The target is a helix-turn-helix, catalytic-motif protein from a protein/DNA complex.

Target sequence: MDVRVNEPANYWHLINLPGNNQYEISIDGKVRKTFKNGKKKMLTPFRRKNKRNLFVKITIDGKAKDYTVFKLLVNTFVNEIPKGKVPYHKDLSIWNNHRDNIGFITREELGKLTARMSGKRKPVIKIDEAGRIVETYVSVREAGIRNNMSYQTIADRCHNRIKKPFALDGYNYQFEE

Starting minibinder: MLTDSQKDDIELAKDEFDEAVHLRLQAFYFAGNKSDERREFLVRSLERVADTFVAKLKEILAQ

Predicted complex (target, then binder):
């Protein structure tokens, strides 16, 4: 049975990028590629060093480029960005790429909002050896509780202090930012 | 001579291989710590990716 049988009729949309006829994004930010034979491959989002947001690698006309999932979401589902504003995640989570989480804010207000959030909580992601995000947590403390690990065990991984981060439980733990 | 079905399956397998390599490299770069143990882990991980790719090609070519 095809696992896609339960998807809403308007769940997948062709990504608005020049020359693209193979890549689609869902209303909740999943990205897939359709091949000539009709087979579909889900793309796994990943983080880049010193960059905010989740990325996928898209190849068009033989040219590969990393795109932020949120930018693809905005390009596909937003017709016009209000003057003087930029899109942002309304709940301030880069993991929530649902079209309903797209908001618009001035750069000045966004800067104040993110500065006010700095240093309070640092969300944590759990990743497997393939780089897939398995679970997210609102803090290092939550990640420790949920995985039966000390705060320090999680924090050391998030700060990249551990030589063999996957050896303990098969996963690594990183700050969202 | 490869069939059209074999050519399509090879294209998919190559795409999977390319993504698997990219994910592992990005995870390695994201961590920042490039100790010998982390480099060895990356290499072993990439070897498994390569083995999976070769196994998939053998399967396709046996069609």
């Amino acid at each position: 049975m095809d696992v896609r049988v339960n998807e809403p009729a308007n769940y997948w949309h062709l990504i608005n990028l020049p020359g693209n006829n193979q890549y689609e994004i869902s209303i909740d930010g999943k990205v897939r590629k359709t091949f000539k034979n009709g087979k579909k491959k889900m793309l796994t989002p990943f983080r880049r060093k010193n960059k905010r947001n989740l990325f996928v690698k898209i190849t068009i006309d033989g040219k590969a480029k990393d795109y932020t999932v949120f930018k693809l979401l905005v390009n596909t589902f937003v017709n016009e960005i209000p003057k003087g504003k930029v899109p942002y995640h309304k709940d301030l989570s880069i993991w929530n790429n649902h079209r309903d989480n797209i908001g618009f804010i001035t750069r000045e207000e966004l800067g104040k909002l993110t500065a006010r959030m700095s240093g309070k909580r640092k969300p944590v992601i759990k990743i497997d050896e393939a780089g897939r995000i398995v679970e997210t947590y609102v803090s290092v403390r939550e990640a420790g509780i949920r995985n039966n690990m000390s705060y320090q065990t999680i924090a050391d991984r998030c700060h990249n202090r551990i030589k063999k981060p996957f050896a303990l439980d098969g996963y690594n733990y990183q700050f969202e930012e | 001579m490869l069939t059209d079905s074999q050519k399509d399956d090879i294209e998919l397998a190559k795409d999977e291989f390319d993504e698997a390599v990219h994910l592992r490299l990005q995870a390695f770069y994201f961590a920042g710590n490039k100790s010998d143990e982390r480099r060895e882990f990356l290499v072993r991980s990439l070897e498994r990716v390569a083995d999976t790719f070769v196994a998939k090609l053998k399967e396709i070519l046996a069609q």

All structures and binding outcomes here are computed predictions, and none comes from a measurement.

## Round 1: Asp8Glu

Relative to the starting design, Asp8Glu is predicted to strongly disfavor complex formation with the target. Asp8, early in the binder's first helix, rests against target Asn37, while the glutamate variant has no reliably modelled complex. The change keeps the charge and adds just one methylene, which suggests that side-chain length or shape matters here. The starting design remains the running best.

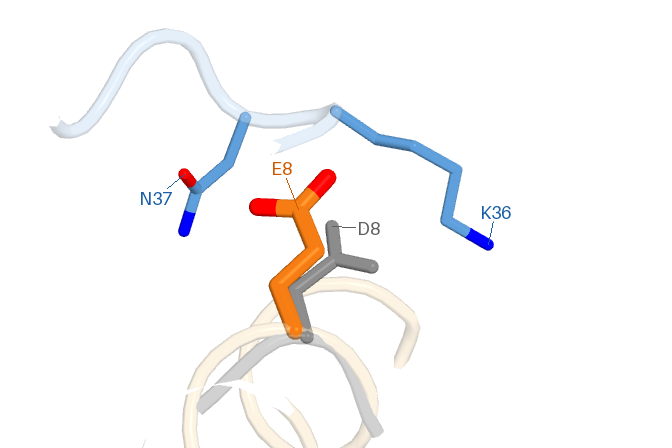
Asp8Glu overlaid on the earlier pose, with the old side chain in gray, the new one in orange, and target Lys36 and Asn37 in blue. Throughout, dashed lines are the polar contacts of just the one model drawn; only those that persist from model to model count as bonds in the text.

## Round 2: Arg24Ala

With Arg24Ala, the predicted affinity of the binder for the target falls sharply. Arg24, in helix 1, lies against target Ala130. Alanine is probably too short to reach that loop, although the variant's placement is too uncertain to show this. Arg24 stays.

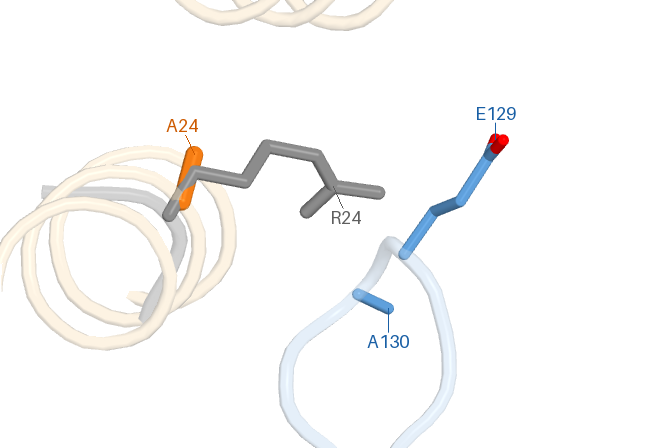
Arg24Ala on the earlier pose, beside target Glu129 and Ala130.

## Round 3: Glu16Asn

In the Glu16Asn variant, predicted recognition of the target is far poorer than in the running best. Glu16 in helix 1 only grazes target Lys41, and the variant yields no dependable binding geometry. So light a contact does not explain the size of the loss, though removing a negative charge near the lysine may contribute. The change is dropped.

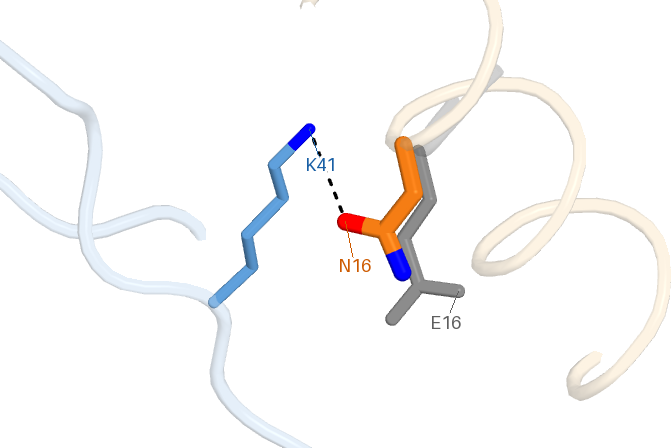
Glu16Asn with target Lys41.

## Round 4: Asp18His and Glu19Phe

Together, Asp18His and Glu19Phe are expected to make complex formation much less favorable than in the running best. Both helix 1 acids form salt bridges, Asp18 with target Lys57 and Glu19 with target Lys41, and Glu19 also hydrogen-bonds to the backbone of target Thr44. The variant cannot be placed with confidence. Losing the carboxylates is a plausible cause, but this round cannot divide the effect between them. Neither change is kept.

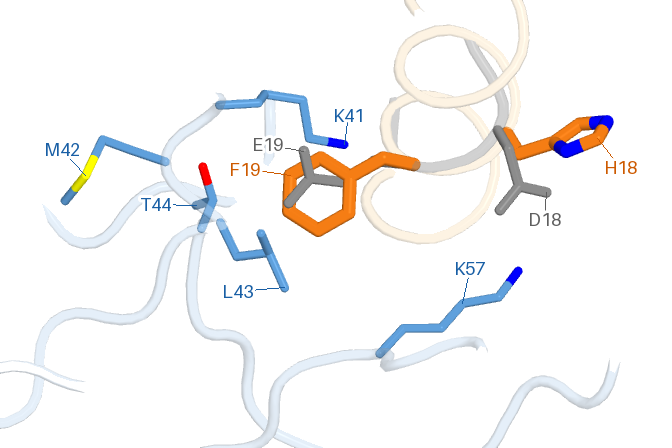
Asp18His and Glu19Phe on the earlier pose, with target residues including Lys41, Thr44 and Lys57.

## Round 5: Glu19Trp

With Glu19Trp, computed affinity drops steeply. Binder Asp18 is intact this time, so replacing Glu19 alone is enough to leave the complex poorly defined. Tryptophan is bulky and has no carboxylate, and presumably cannot reproduce the links to target Lys41 and the Thr44 backbone. Glu19 stays.

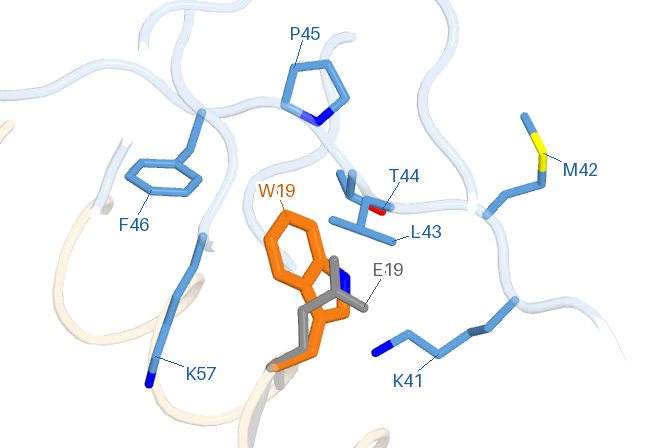
Glu19Trp on the earlier pose, with target Lys41 through Phe46 and Lys57.

## Round 6: Glu19Pro

The Glu19Pro variant is predicted to recognize the target far less well than the running best. No trustworthy arrangement of the two proteins emerges. Proline gives up the same acidic group that engages target Lys41 and Thr44, and because it lacks a backbone NH, it may also distort helix 1. The change is discarded.

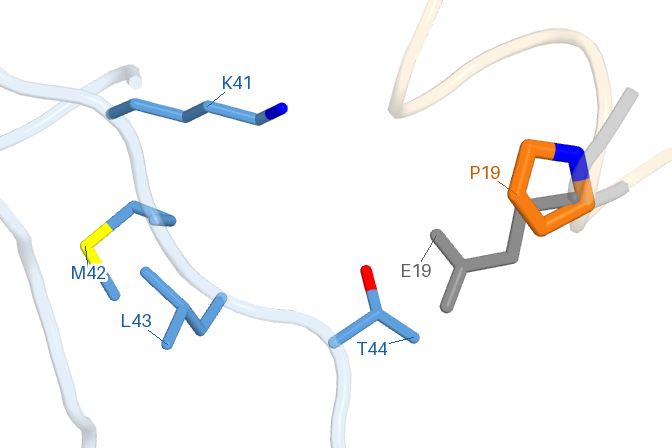
Glu19Pro with target Lys41, Met42, Leu43 and Thr44.

## Round 7: Tyr29Glu

Relative to the running best, Tyr29Glu is predicted to favor complex formation. Position 29 lies late in helix 1, and both tyrosine and glutamate merely brush target Lys49, so direct contacts do not account for the gain. One possibility is longer-range attraction between the new acid and the target's basic stretch of Arg47, Arg48 and Lys49. Tyr29Glu is carried forward in the new running best.

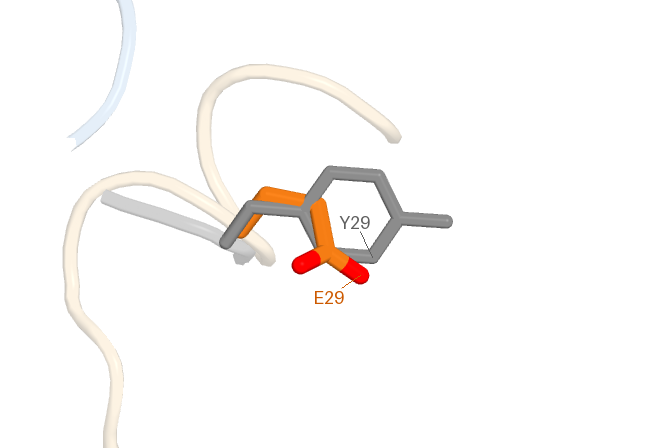
Tyr29Glu, with no target residue near enough to be drawn.

## Round 8: Glu16Phe

With Glu16Phe, the modelled affinity for the target falls a long way. In the running best, binder Glu16 now sits against target Lys41, whereas the phenylalanine variant has no well-defined position on the target. An aromatic ring fares as poorly as the small amide of round 3, consistent with a need for negative charge here. Glu16 is retained.

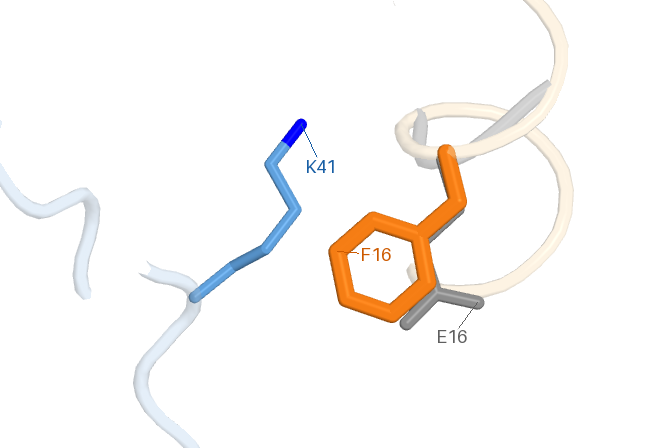
Glu16Phe on the earlier pose, next to target Lys41.

## Round 9: Glu29Trp

In the Glu29Trp variant, computed recognition of the target is much poorer than in the running best. Binder Glu29 has only a glancing contact with target Lys49, and the new complex is too uncertain to assign any to tryptophan. Alongside round 7, this suggests that an acid suits the site better than a large aromatic, though the contacts leave the size of the drop unexplained. Glu29 stays.

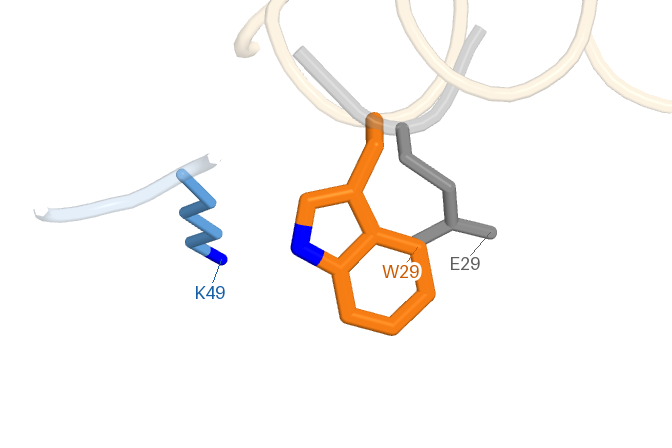
Glu29Trp with target Lys49.

## Round 10: Asp8Phe

Compared with the running best, Asp8Phe is predicted to weigh heavily against complex formation. Binder Asp8 at this stage forms a salt bridge with target Lys36 as well as touching Asn37. With phenylalanine, no convincing complex is found. The ring removes the charge and adds bulk, and since glutamate also fares badly, the site may need an acid that is short. Asp8 stays.

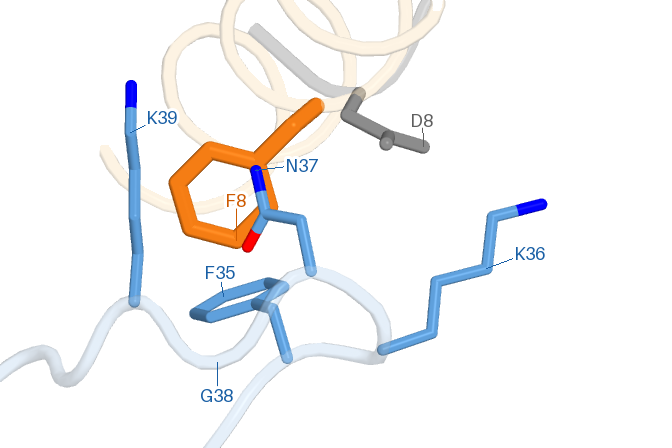
Asp8Phe on the earlier pose, with target Phe35 through Lys39.

## Round 11: Leu12Lys

With Leu12Lys, the binder's expected affinity decreases greatly. Leu12 in helix 1 nestles against target Phe35 and Lys41, offering a nonpolar surface suited to the ring and to the lysine's hydrocarbon stem. The variant has no reliable placement. A lysine here probably weakens that packing and brings a positive charge to an already basic patch. Leu12 is kept.

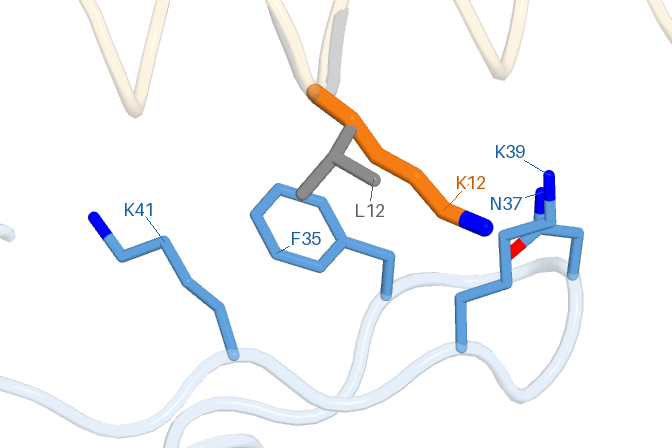
Leu12Lys on the earlier pose, with target Phe35, Asn37, Lys39 and Lys41.

## Round 12: Ala31Ser and Phe41His

In the variant with Ala31Ser and Phe41His, predicted recognition of the target is improved over the running best. At the end of helix 1, Ala31 has only marginal contact with target Asn160, while Ser31 makes a backbone hydrogen bond to it. Alanine makes that bond in the starting design, so it does not require serine.

In helix 2, His41 preserves the packing of Phe41 against target Glu129 and Phe166 and adds a hydrogen bond to Glu129. A polar ring may be a better match for this mix of acidic and aromatic neighbors. Binder Glu37 also gains contact with target Lys163. Neither change can be credited alone, and both enter the running best.

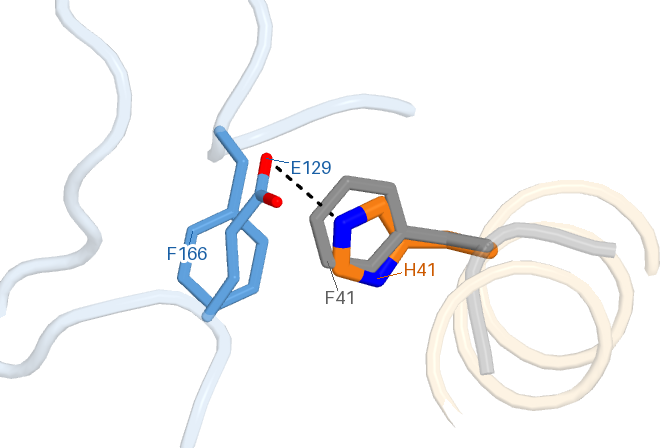
Phe41His with target Glu129 and Phe166.

## Round 13: Glu19Ser and Glu29Ser

Relative to the running best, Glu19Ser with Glu29Ser is computed to strongly disfavor complex formation. The pair removes the acid that engages target Lys41 and Thr44 along with the one near target Lys49, and the resulting complex is uncertain. Earlier rounds suggest that losing Glu19 could suffice, but the two effects are not separated here. Both glutamates remain.

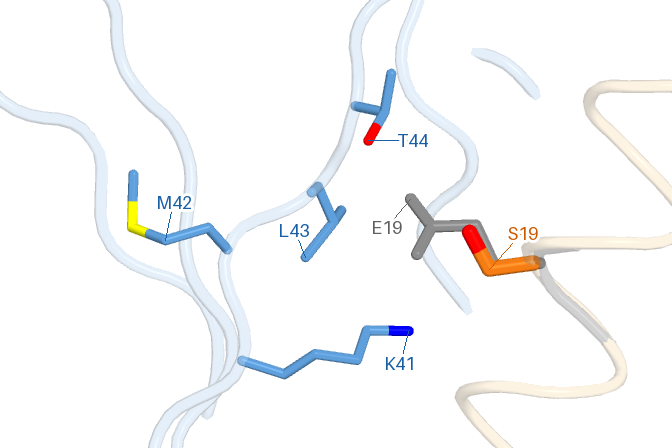
Glu19Ser on the earlier pose, with target Lys41 through Thr44.

## Round 14: Arg38Met

With Arg38Met, the predicted affinity of the binder for the target rises. Arg38 in helix 2 only skims target Lys163 and Phe166, whereas Met38 settles against Pro165 and Phe166. A flexible, nonpolar side chain plausibly fits those rings better, and it removes a positive charge near the target's lysine. Elsewhere, binder Ser35 gains a hydrogen bond to the backbone of target Lys163, and binder His22 gains packing against target Asp66. Met38 joins the running best.

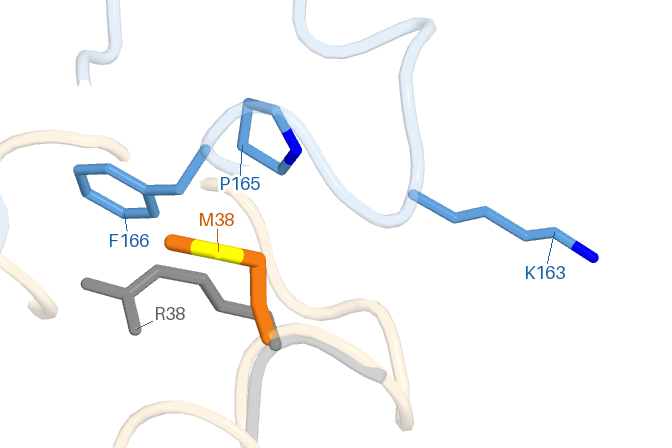
Arg38Met with target Lys163, Pro165 and Phe166.

## Round 15: Gln26Val

In the Gln26Val variant, modelled recognition of the target is about equal to that of the running best. Both side chains lean on target Phe46 from helix 1, suggesting that this contact does not depend on the glutamine amide. Binder Phe30 picks up a contact with target Ile127, without a clear overall benefit. The running best keeps Gln26.

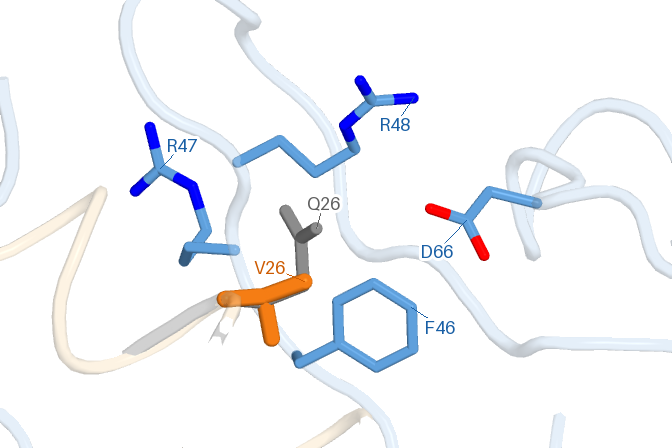
Gln26Val with target Phe46, Arg47, Arg48 and Asp66.

## Round 16: Phe30Arg

Against the running best, Phe30Arg is predicted to disfavor complex formation. Phe30, near the end of helix 1, lies against target Arg47, Arg48 and Ile125. Arg30 contacts target Arg47, Arg48 and Lys49 and hydrogen-bonds to Gln174 and the backbones of Phe175 and Glu176. However, it gives up Ile125 and puts a positive charge close to Arg47.

Binder Asn33 also loses its packing on target Asn160, although binder Lys34 is relieved of a like-charge approach to target Lys49. Repulsion and lost packing seem to outweigh the new hydrogen bonds. Phe30 stays.

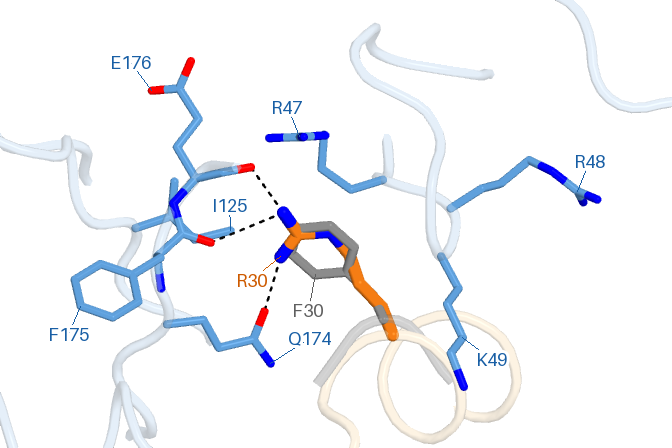
Phe30Arg with target Arg47 through Lys49, Ile125, and Gln174 through Glu176.

## Round 17: Asp8Ser and Arg24Glu

With Asp8Ser and Arg24Glu, computed affinity falls sharply. In the running best, these helix 1 residues touch target Asn37 and Ala130 respectively, and the variant's contacts cannot be read reliably. Serine removes the short acid, while glutamate shortens the side chain at 24 and reverses its charge near target Glu129. Either could be responsible, as both positions are sensitive to single changes. Neither is kept.

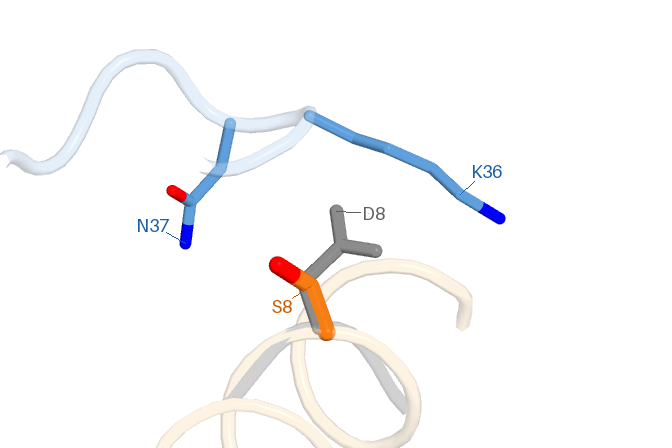
Asp8Ser on the earlier pose, with target Lys36 and Asn37.

## Round 18: Asn33Val and Lys34Trp

In the variant with Asn33Val and Lys34Trp, predicted recognition is poorer than in the running best. Both positions lie in the loop between the binder's helices. Asn33 rests on target Asn160 and hydrogen-bonds to the backbone of target Ile162, while Val33 loses the bond and hardly reaches Asn160. Trp34 removes the like charge near target Lys49 but finds no lasting contact, and binder Phe30 loses touch with target Ile125. The lost contacts may outweigh the charge relief, though neither change is isolated. Both are dropped.

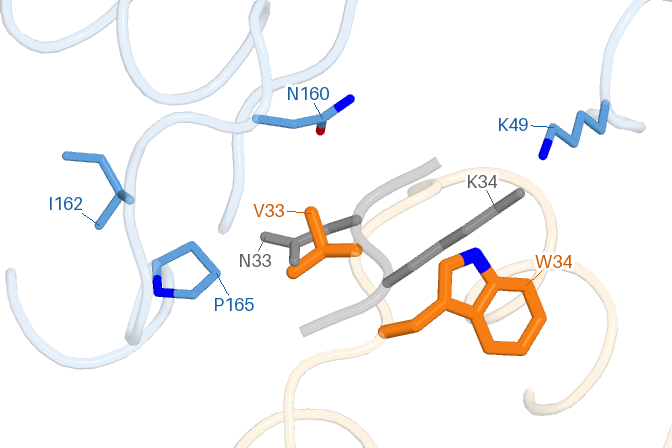
Asn33Val and Lys34Trp with target Lys49, Asn160, Ile162 and Pro165.

## Round 19: Glu16Trp

Relative to the running best, Glu16Trp is expected to make complex formation far less favorable. Binder Glu16 is only lightly in touch with target Lys41, and the tryptophan variant gives no credible complex. Asparagine, phenylalanine and tryptophan differ widely in size but all lack the negative charge, which points to an electrostatic role without proving one. Glu16 stays.

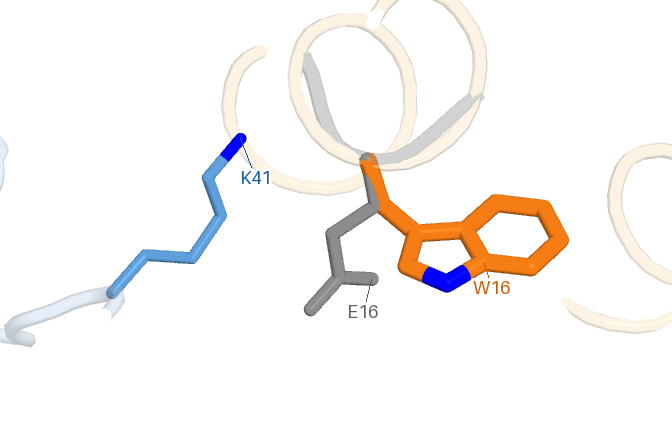
Glu16Trp on the earlier pose, beside target Lys41.

## Final design

The best design overall carries Tyr29Glu, Ala31Ser, Arg38Met and Phe41His. It is predicted to bind far better than the starting design, and its interface is modelled with confidence.

Final sequence: MLTDSQKDDIELAKDEFDEAVHLRLQAFEFSGNKSDEMREHLVRSLERVADTFVAKLKEILAQ

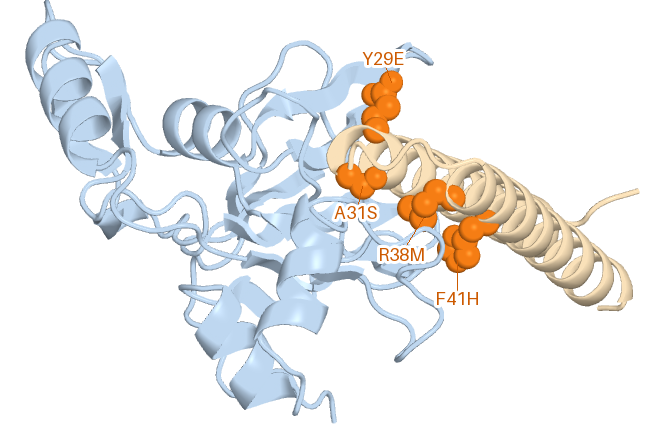
The whole final complex, with the target in pale blue, the binder in pale orange and the side chains that differ from the start as orange spheres.

## What the predictions favor for this target

Along helix 1, the predictions favor acids facing the target's lysines. Binder Asp9 pairs with target Lys39, Asp15 with target Lys33 and Lys41, and Glu19 with target Lys41 and the Thr44 backbone. Of these, only Glu19 is tested by substitution. A short acid at binder position 8 and glutamates at 16 and 29 are also preferred, despite their modest contacts.

Between the charges, the favored side chains supply packing: Leu12 on target Phe35, the long Arg24 on target Ala130, and Phe30 on target Arg47, Arg48 and Ile125. Binder His22, Leu23 and Gln26 cover target Phe46, and valine serves about equally well at 26.

In the binder's loop and helix 2, the preferred design keeps Asn33 hydrogen-bonded to the target backbone and puts nonpolar Met38 on target Pro165 and Phe166. The polar ring of His41, favored jointly with Ser31, sits against target Glu129 and Phe166, and binder Arg48 forms a salt bridge with that same glutamate.

The predictions argue against replacing the acids at 8, 16 and 19, shortening Arg24, placing large aromatics at 29, or putting positive charge at 12, 30 or 38, where the target is already basic. A light contact is no sign that a position is free to change.